# Nanobody design against a cytochrome c domain from Acidobacteriota

The most distinctive residue at this site is a cysteine, the second in the CXXCH motif through which c-type cytochromes typically attach heme. It belongs to a cytochrome c domain-containing protein from Acidobacteriota, and the binder is a 122-residue nanobody. Every complex described here is a model, and every outcome is a prediction drawn from those models, with nothing measured.

Target sequence: MMKKSNRIAKLAVAAALLGLAALPVRAQSAGESLYKTKCAACHGADGKGETAIGKANKLQDLGSADVQKQSDTQLTEIITNGKNKMPAYGKSMKPEQIKDLVVYVRALSKK

Starting nanobody: QVQLQESGGGLVQAGGSLRLSCAASGNTFGLLSAGWYRQAPGKERELVAGIVGERMTYYADSVKGRFTISRDNAKNTVYLQMNSLKPEDTAVYYCAVGYGPGVERPSDYDYWGQGTQVTVSS

Computed backbone of the complex, before any changes:
Amino acid sequence: MMKKSNRIAKLAVAAALLGLAALPVRAQSAGESLYKTKCAACHGADGKGETAIGKANKLQDLGSADVQKQSDTQLTEIITNGKNKMPAYGKSMKPEQIKDLVVYVRALSKK
Amino acid sequence: QVQLQESGGGLVQAGGSLRLSCAASGNTFGLLSAGWYRQAPGKERELVAGIVGERMTYYADSVKGRFTISRDNAKNTVYLQMNSLKPEDTAVYYCAVGYGPGVERPSDYDYWGQGTQVTVSS
């Protein structure tokens, strides 16, 4: 009887510790992972286009007002079909992946 | 799973031109980057030119204005037009391709060609 109450208290403490252990886990978003693997080599990790190839090709800052004023549909179209020197991704990425990239590009305005 | 075959190398006099070709076969769907590297005896392999998609290009300073990288995705072929060749352009030229957009580092590429010799005589 008394050992059961000690086991209940230990289980409650263990559950709290397991809950705290889960809190610091941070996963990259799908958009961030795709951006790092498919976009950052040209646009830069910060989206400013200040990579060597970005400067050579005069890439816009993805966080700029001119880029960010475009609608989600317009950004999706650019990623899907390409624009100017930017390659098309519509055949190599699913629509859901392109949506995740648009969300991440929006986050670059706050950097 | 991707095979690259380079062609077009050879001996040329200074001031001359060569066009290198790199034909890709196998699982080519989704290839995004392509590049030309060169390695002269006793030197490290260096980037000559890179391309992402069909139109985003990058050139080493030593070849700007003389070399042009291009790509024909219908033929799965990457080209390097080399004009105004100099003796210091003498090297083995390697074609490389990758699924990511990086072109500047050897680790950016998933597959490499065997190399083709370019020799520029003075």

Numbering is sequential along each chain and follows no antibody scheme. Each mutant is built on the incumbent, the best design so far, and compared with it.

At the start, the binder's CDR1 rests Phe29 on target Lys91 and Leu32 on target Pro87 and Tyr89. In CDR2, Arg55 lies against target Lys85, while Met56 reaches the motif's Cys42 along with target Ile53, Asn57, Leu59 and Lys85. Binder Thr57 makes a backbone hydrogen bond to target Asn57, and binder Tyr58 covers target Ala52 and Ile53. In CDR3, Tyr99 makes a backbone hydrogen bond to target Lys38, and Pro101 sits on that lysine and target Ala41.

## The Lys38 helix and the Pro87 loop

P101L is predicted to diminish binding sharply. The binder's proline fits against target Lys38 and Ala41, whereas the leucine mutant has no reliable placement on the target. Proline is compact and restrains the backbone, so the replacement may both crowd the helix and loosen CDR3.

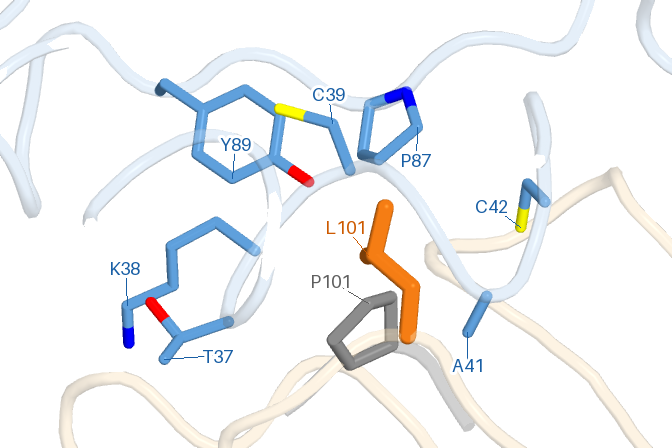
P101L near target Lys38 and Ala41, with the old side chain in gray, the new one in orange and target residues in blue. Each close-up shows one of several predicted models, with close polar atoms joined by dashes; a bond that most other predictions lack is treated as absent in the text.

L32M leaves predicted affinity about the same, and the incumbent stays. Methionine takes over leucine's contacts with target Pro87 and Tyr89, a ring-lined surface that plausibly suits either nonpolar side chain. Elsewhere, binder Phe29 leaves target Lys91 and binder Tyr99 loses its backbone hydrogen bond.

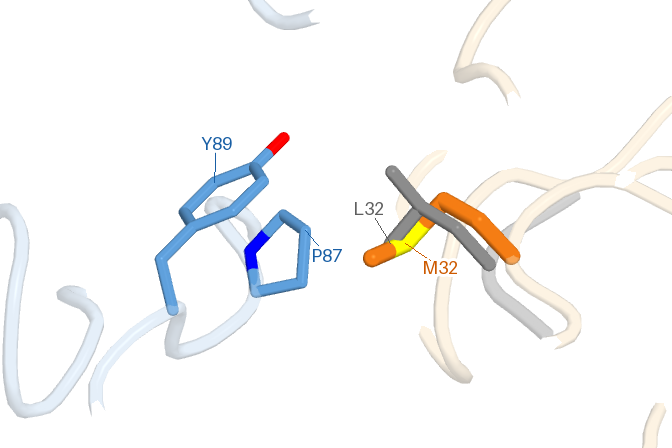
L32M beside target Pro87 and Tyr89.

G100D is expected to help. The CDR3 glycine only grazes target Thr37, but aspartate forms a salt bridge with target Lys38, and this charge pairing is the likely source of the gain. Binder Glu104 also picks up a hydrogen bond to the backbone of target Ile53, while Phe29 loses its hold on the target. This mutant becomes the incumbent.

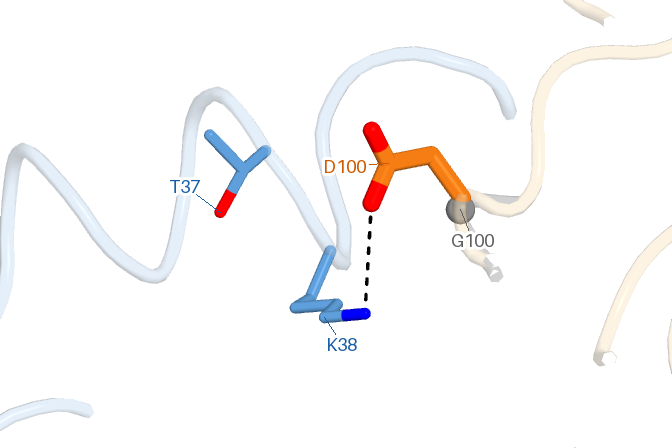
G100D with target Thr37 and Lys38.

With V52I, predicted affinity decreases, so valine stays. At this CDR2 position, both side chains only brush target Cys42, Ile53 and Pro87. Binder Val103 gains a contact with target Ile53, and the contacts do not explain the decline.

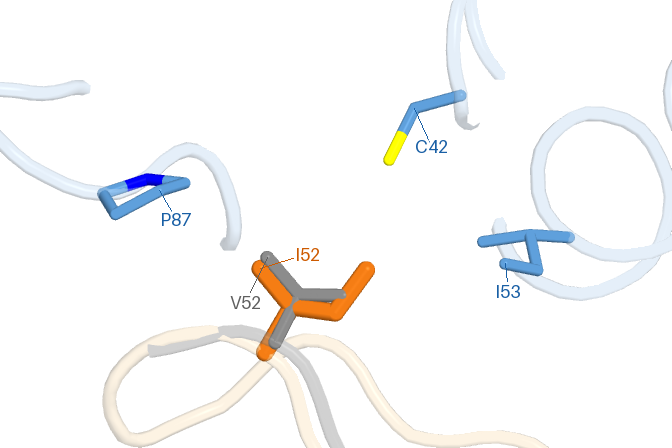
V52I among target Cys42, Ile53 and Pro87.

For T57S+D100K+P101R, the predicted effect is strongly negative. The complex is too uncertain to show what becomes of binder Thr57's hydrogen bond, Asp100's salt bridge or Pro101's packing. Placing positive charges beside target Lys38 could cause repulsion, but the proline is also gone, and the damage cannot be assigned to one mutation.

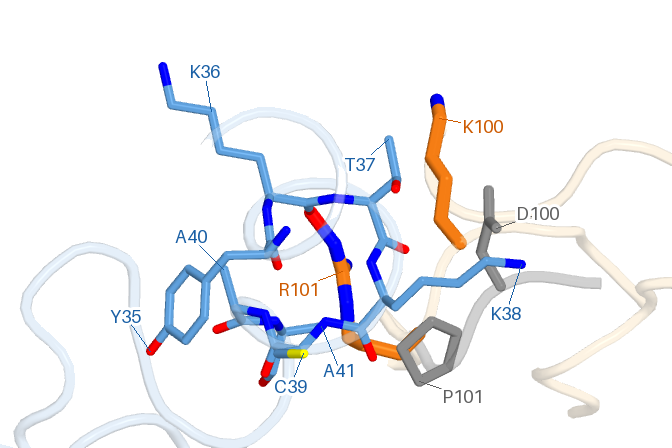
P101R and D100K near target Thr37, Lys38 and Ala41.

## Around Ile53 and along CDR3

L32M+V52I+S107E makes no appreciable difference to predicted binding and is not kept. Binder Met32 holds leucine's place on target Pro87 and Tyr89, and binder Ile52 now settles on target Ile53, which valine only skims. Neither serine nor glutamate at CDR3 position 107 touches the target consistently. Binder Tyr58 loses a contact it has with target Ala56 in the incumbent, and Tyr99 loses its backbone hydrogen bond, so gains and losses may cancel.

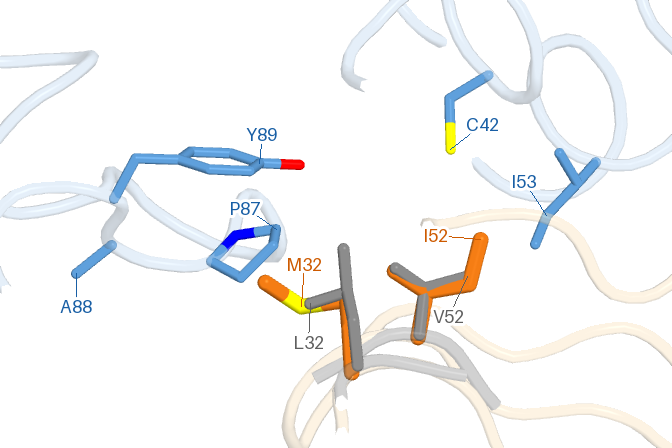
L32M and V52I with target Cys42, Ile53, Pro87 and Tyr89.

P101L+G102M+E104W is expected to hurt badly. In the incumbent, binder Pro101 meets target Lys38 and Ala41, Gly102 lies just at the edge of that alanine, and Glu104 rests on target Ala52 while hydrogen bonding to the Ile53 backbone. With all three enlarged, no dependable complex emerges. P101L is highly damaging alone, so this says little about the other two mutations.

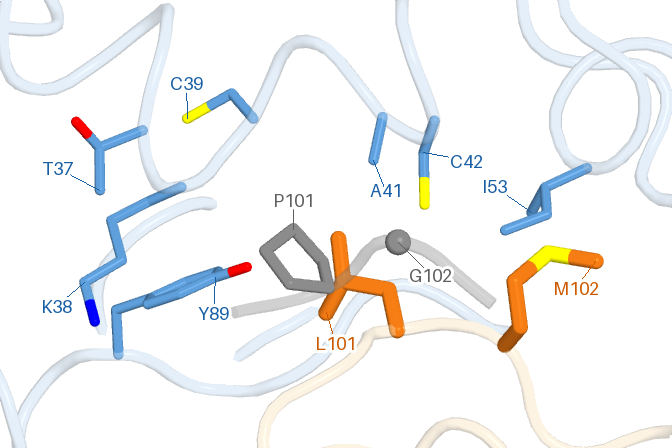
P101L and G102M near target Lys38, Ala41 and Cys42.

Predicted affinity holds roughly steady with Y99W, and the incumbent is unchanged. The binder's hydrogen bond to target Lys38 survives, as is reasonable for a bond made through the backbone. The larger ring adds no contact, while binder Tyr58 slips off target Ala56 and binder Glu104 loses its bond to target Ile53.

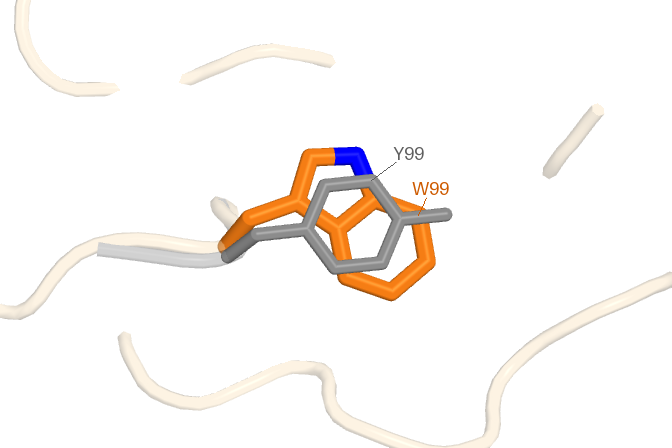
Y99W, with no target residue near enough to be drawn.

T28I+L32M+V52I is predicted to boost binding and becomes the incumbent. CDR1 position 28 makes no lasting target contact as threonine or isoleucine. Binder Met32 again lies on target Pro87 and Tyr89, and binder Ile52 moves from valine's glancing approach to proper packing on target Ile53. Binder Asp100 gains target Thr37, while the Tyr58 contact with target Ala56 and the Tyr99 hydrogen bond disappear.

These contacts closely resemble those of L32M+V52I+S107E, so they do not readily explain the better outcome. T28I is never tested alone, and the gain belongs to the combination.

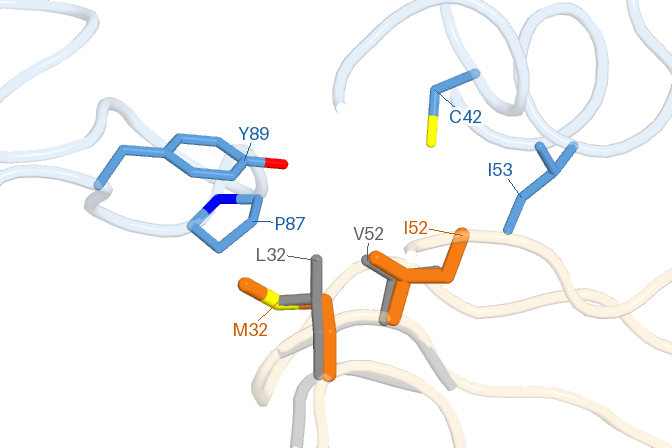
L32M and V52I beside target Cys42, Ile53, Pro87 and Tyr89.

## CDR2 and the neighboring Lys38 patch

Predicted affinity decreases steeply with M56V. In the incumbent, the binder's methionine spans target Ile53, Asn57, Leu59 and Lys85, but valine reaches only the lysine. Binder Ile52, Asp100 and Glu104 also lose packing on target Ile53, Thr37 and Ala52, respectively. A long, flexible side chain seems necessary to bridge the helix and loops here.

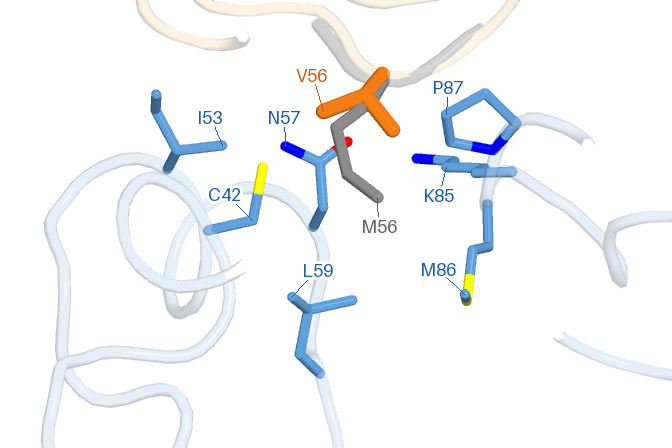
M56V with target Ile53, Asn57, Leu59 and Lys85.

P101F has a large negative predicted effect. Phenylalanine keeps the proline's contact with target Lys38 and extends to target Tyr89, but binder Met32 loses that same tyrosine. Binder Met56 trades target Leu59 for Cys42, and binder Asp100 leaves target Thr37. The bulky ring appears to disturb its neighbors, consistent with the poor showing of every larger residue tried at this position.

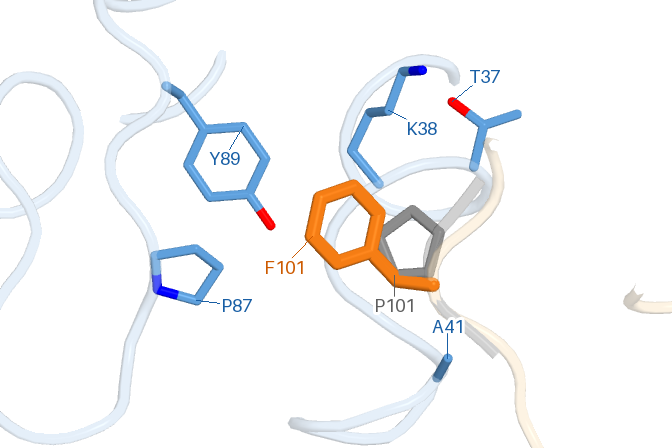
P101F near target Lys38, Ala41, Pro87 and Tyr89.

Y58H is expected to hurt considerably. The binder's histidine touches target Ala52 and Ile53 just as tyrosine does, so the pattern of contacts gives no explanation. One possibility is that the shorter, polar ring covers this nonpolar patch less well.

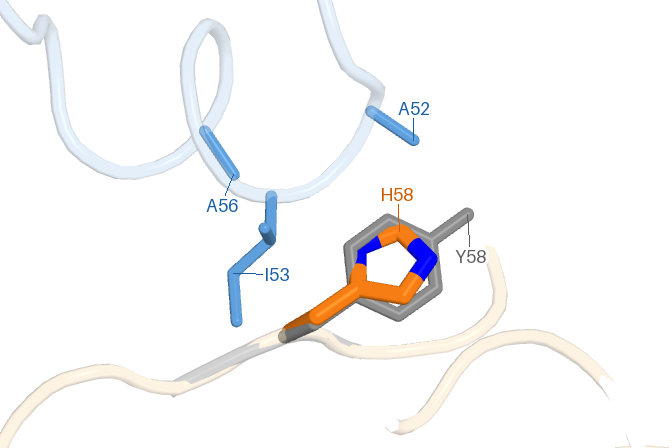
Y58H against target Ala52, Ile53 and Ala56.

I52L+T57P+Y58I is predicted to diminish binding greatly. It alters the binder's packing on target Ala52 and Ile53 together with the residue that hydrogen bonds to target Asn57, and the resulting placement cannot be trusted. Proline lacks a backbone NH and could distort CDR2, though its share of the loss is not isolated.

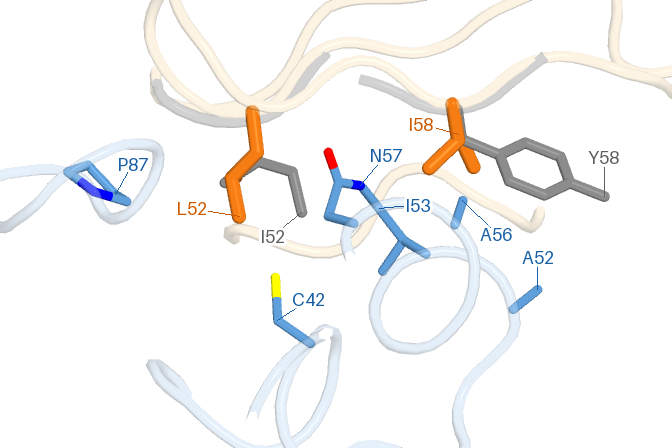
Y58I and I52L, overlaid on the earlier design's pose, near target Cys42, Ala52, Ile53 and Asn57.

The predicted effect of Y58W is essentially neutral, so tyrosine remains. Tryptophan covers the same target Ala52 and Ile53, suggesting that this binder position has room for a larger ring but gains nothing from it.

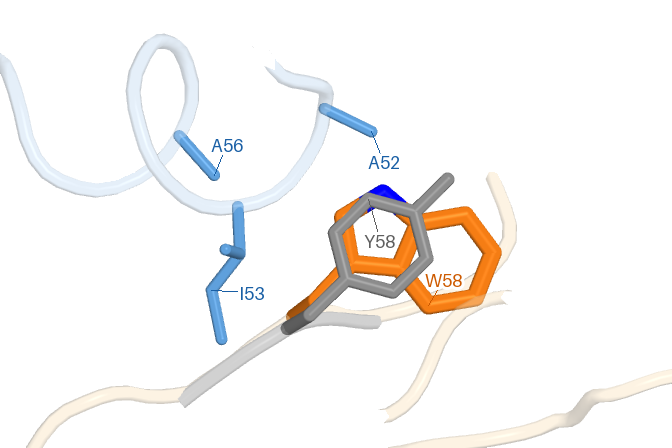
Y58W against target Ala52, Ile53 and Ala56.

I52A+R55E+M56Y is expected to hurt severely. In the incumbent, binder Ile52 packs against target Ile53, Arg55 hydrogen bonds to the target's Asn84 backbone and lies along Lys85, and Met56 stretches between helix and loops. The mutant yields no credible binding geometry. Lost bulk, reversed charge and a rigid ring in place of methionine could each contribute.

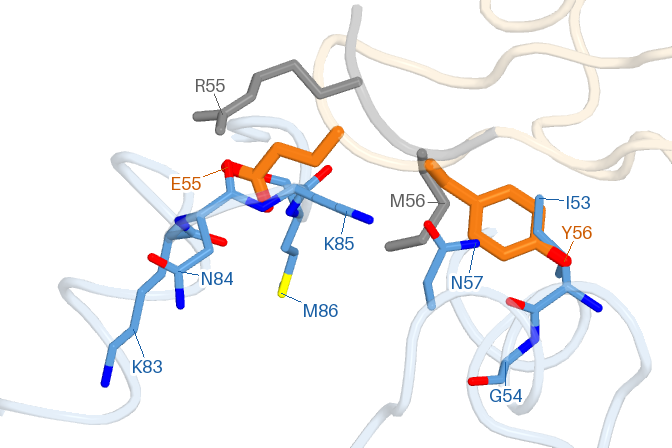
M56Y and R55E, overlaid on the earlier design's pose, near target Ile53, Asn57, Asn84 and Lys85.

Predicted affinity increases with Y58R, which becomes the incumbent. Arginine keeps tyrosine's contacts with target Ala52 and Ile53 and forms no new salt bridge, while binder Glu104 stops packing on that alanine. The contacts leave the gain unexplained. Arginine's long stem may cover the patch while its charge stays in solvent, which would fit the tolerance for large rings and the poor result with the shorter histidine.

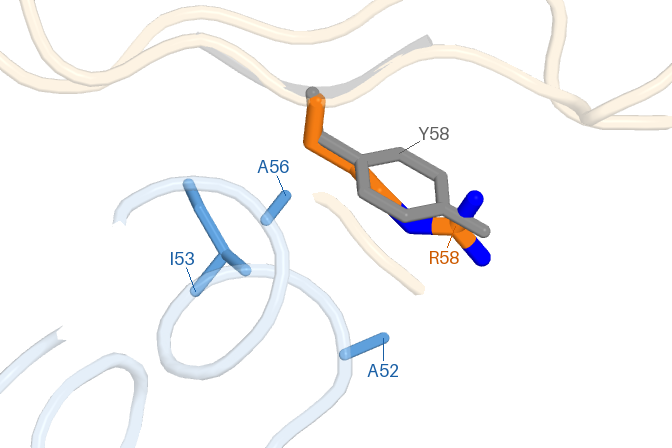
Y58R against target Ala52, Ile53 and Ala56.

## Beside Ala41 and Lys85

G102A is predicted to diminish binding substantially. Like the binder's glycine, alanine makes only marginal contact with target Ala41, and binder Ile52 loses a contact it has with target Cys42 in the incumbent. So large a penalty for a methyl group suggests that CDR3 needs either the space or the backbone angles that glycine allows.

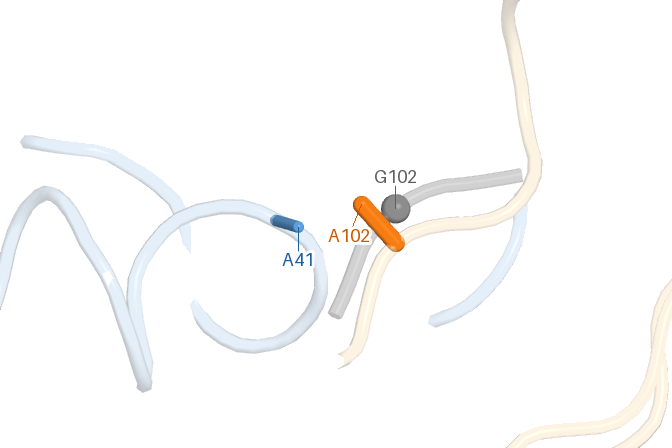
G102A beside target Ala41.

For R55I, the predicted effect is heavily negative. The binder's arginine hydrogen bonds to the backbone of target Asn84 and rests along Lys85, whereas the isoleucine mutant cannot be placed with confidence. Isoleucine is shorter and has no side-chain hydrogen bond donor, so it probably cannot hold this loop.

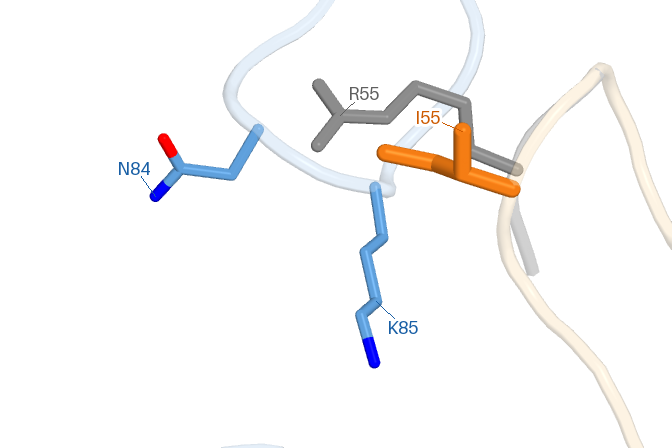
R55I with target Asn84 and Lys85.

## The assembled interface

The best design overall carries T28I+L32M+V52I+Y58R+G100D. Its predicted binding is far better than that of the starting nanobody, and its interface is modeled with confidence.

Final nanobody: QVQLQESGGGLVQAGGSLRLSCAASGNIFGLMSAGWYRQAPGKERELVAGIIGERMTRYADSVKGRFTISRDNAKNTVYLQMNSLKPEDTAVYYCAVGYDPGVERPSDYDYWGQGTQVTVSS

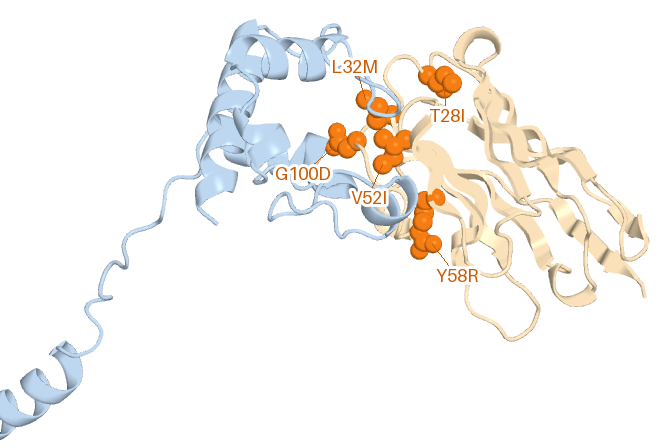
The whole final complex, with the target in pale blue, the binder in pale orange and side chains that differ from the start as orange spheres.

## What the target wants

At the helix bearing target Lys38, the predictions favor aspartate at binder position 100 for a salt bridge, followed by Pro101 and Gly102. Larger side chains at 101 or 102 fare poorly, and positive charge beside the lysine is suspect, although it is tested only in combination.

In CDR2, the predictions favor Arg55 for the target's Asn84 backbone and Lys85, and a long, flexible Met56 for target Ile53, Asn57, Leu59 and Lys85. The short, branched replacements tried at these positions are best avoided. Binder Thr57 supplies a backbone hydrogen bond to target Asn57 and is not varied alone. Over target Ala52 and Ile53, binder position 58 does best with arginine, accepts tyrosine or tryptophan, and does badly with histidine.

Binder Ile52 fills the space by target Cys42 and Ile53, but it is favored only together with Ile28 and Met32, and V52I alone lowers predicted affinity. Against target Pro87 and Tyr89, the models accept a nonpolar leucine or methionine at binder position 32.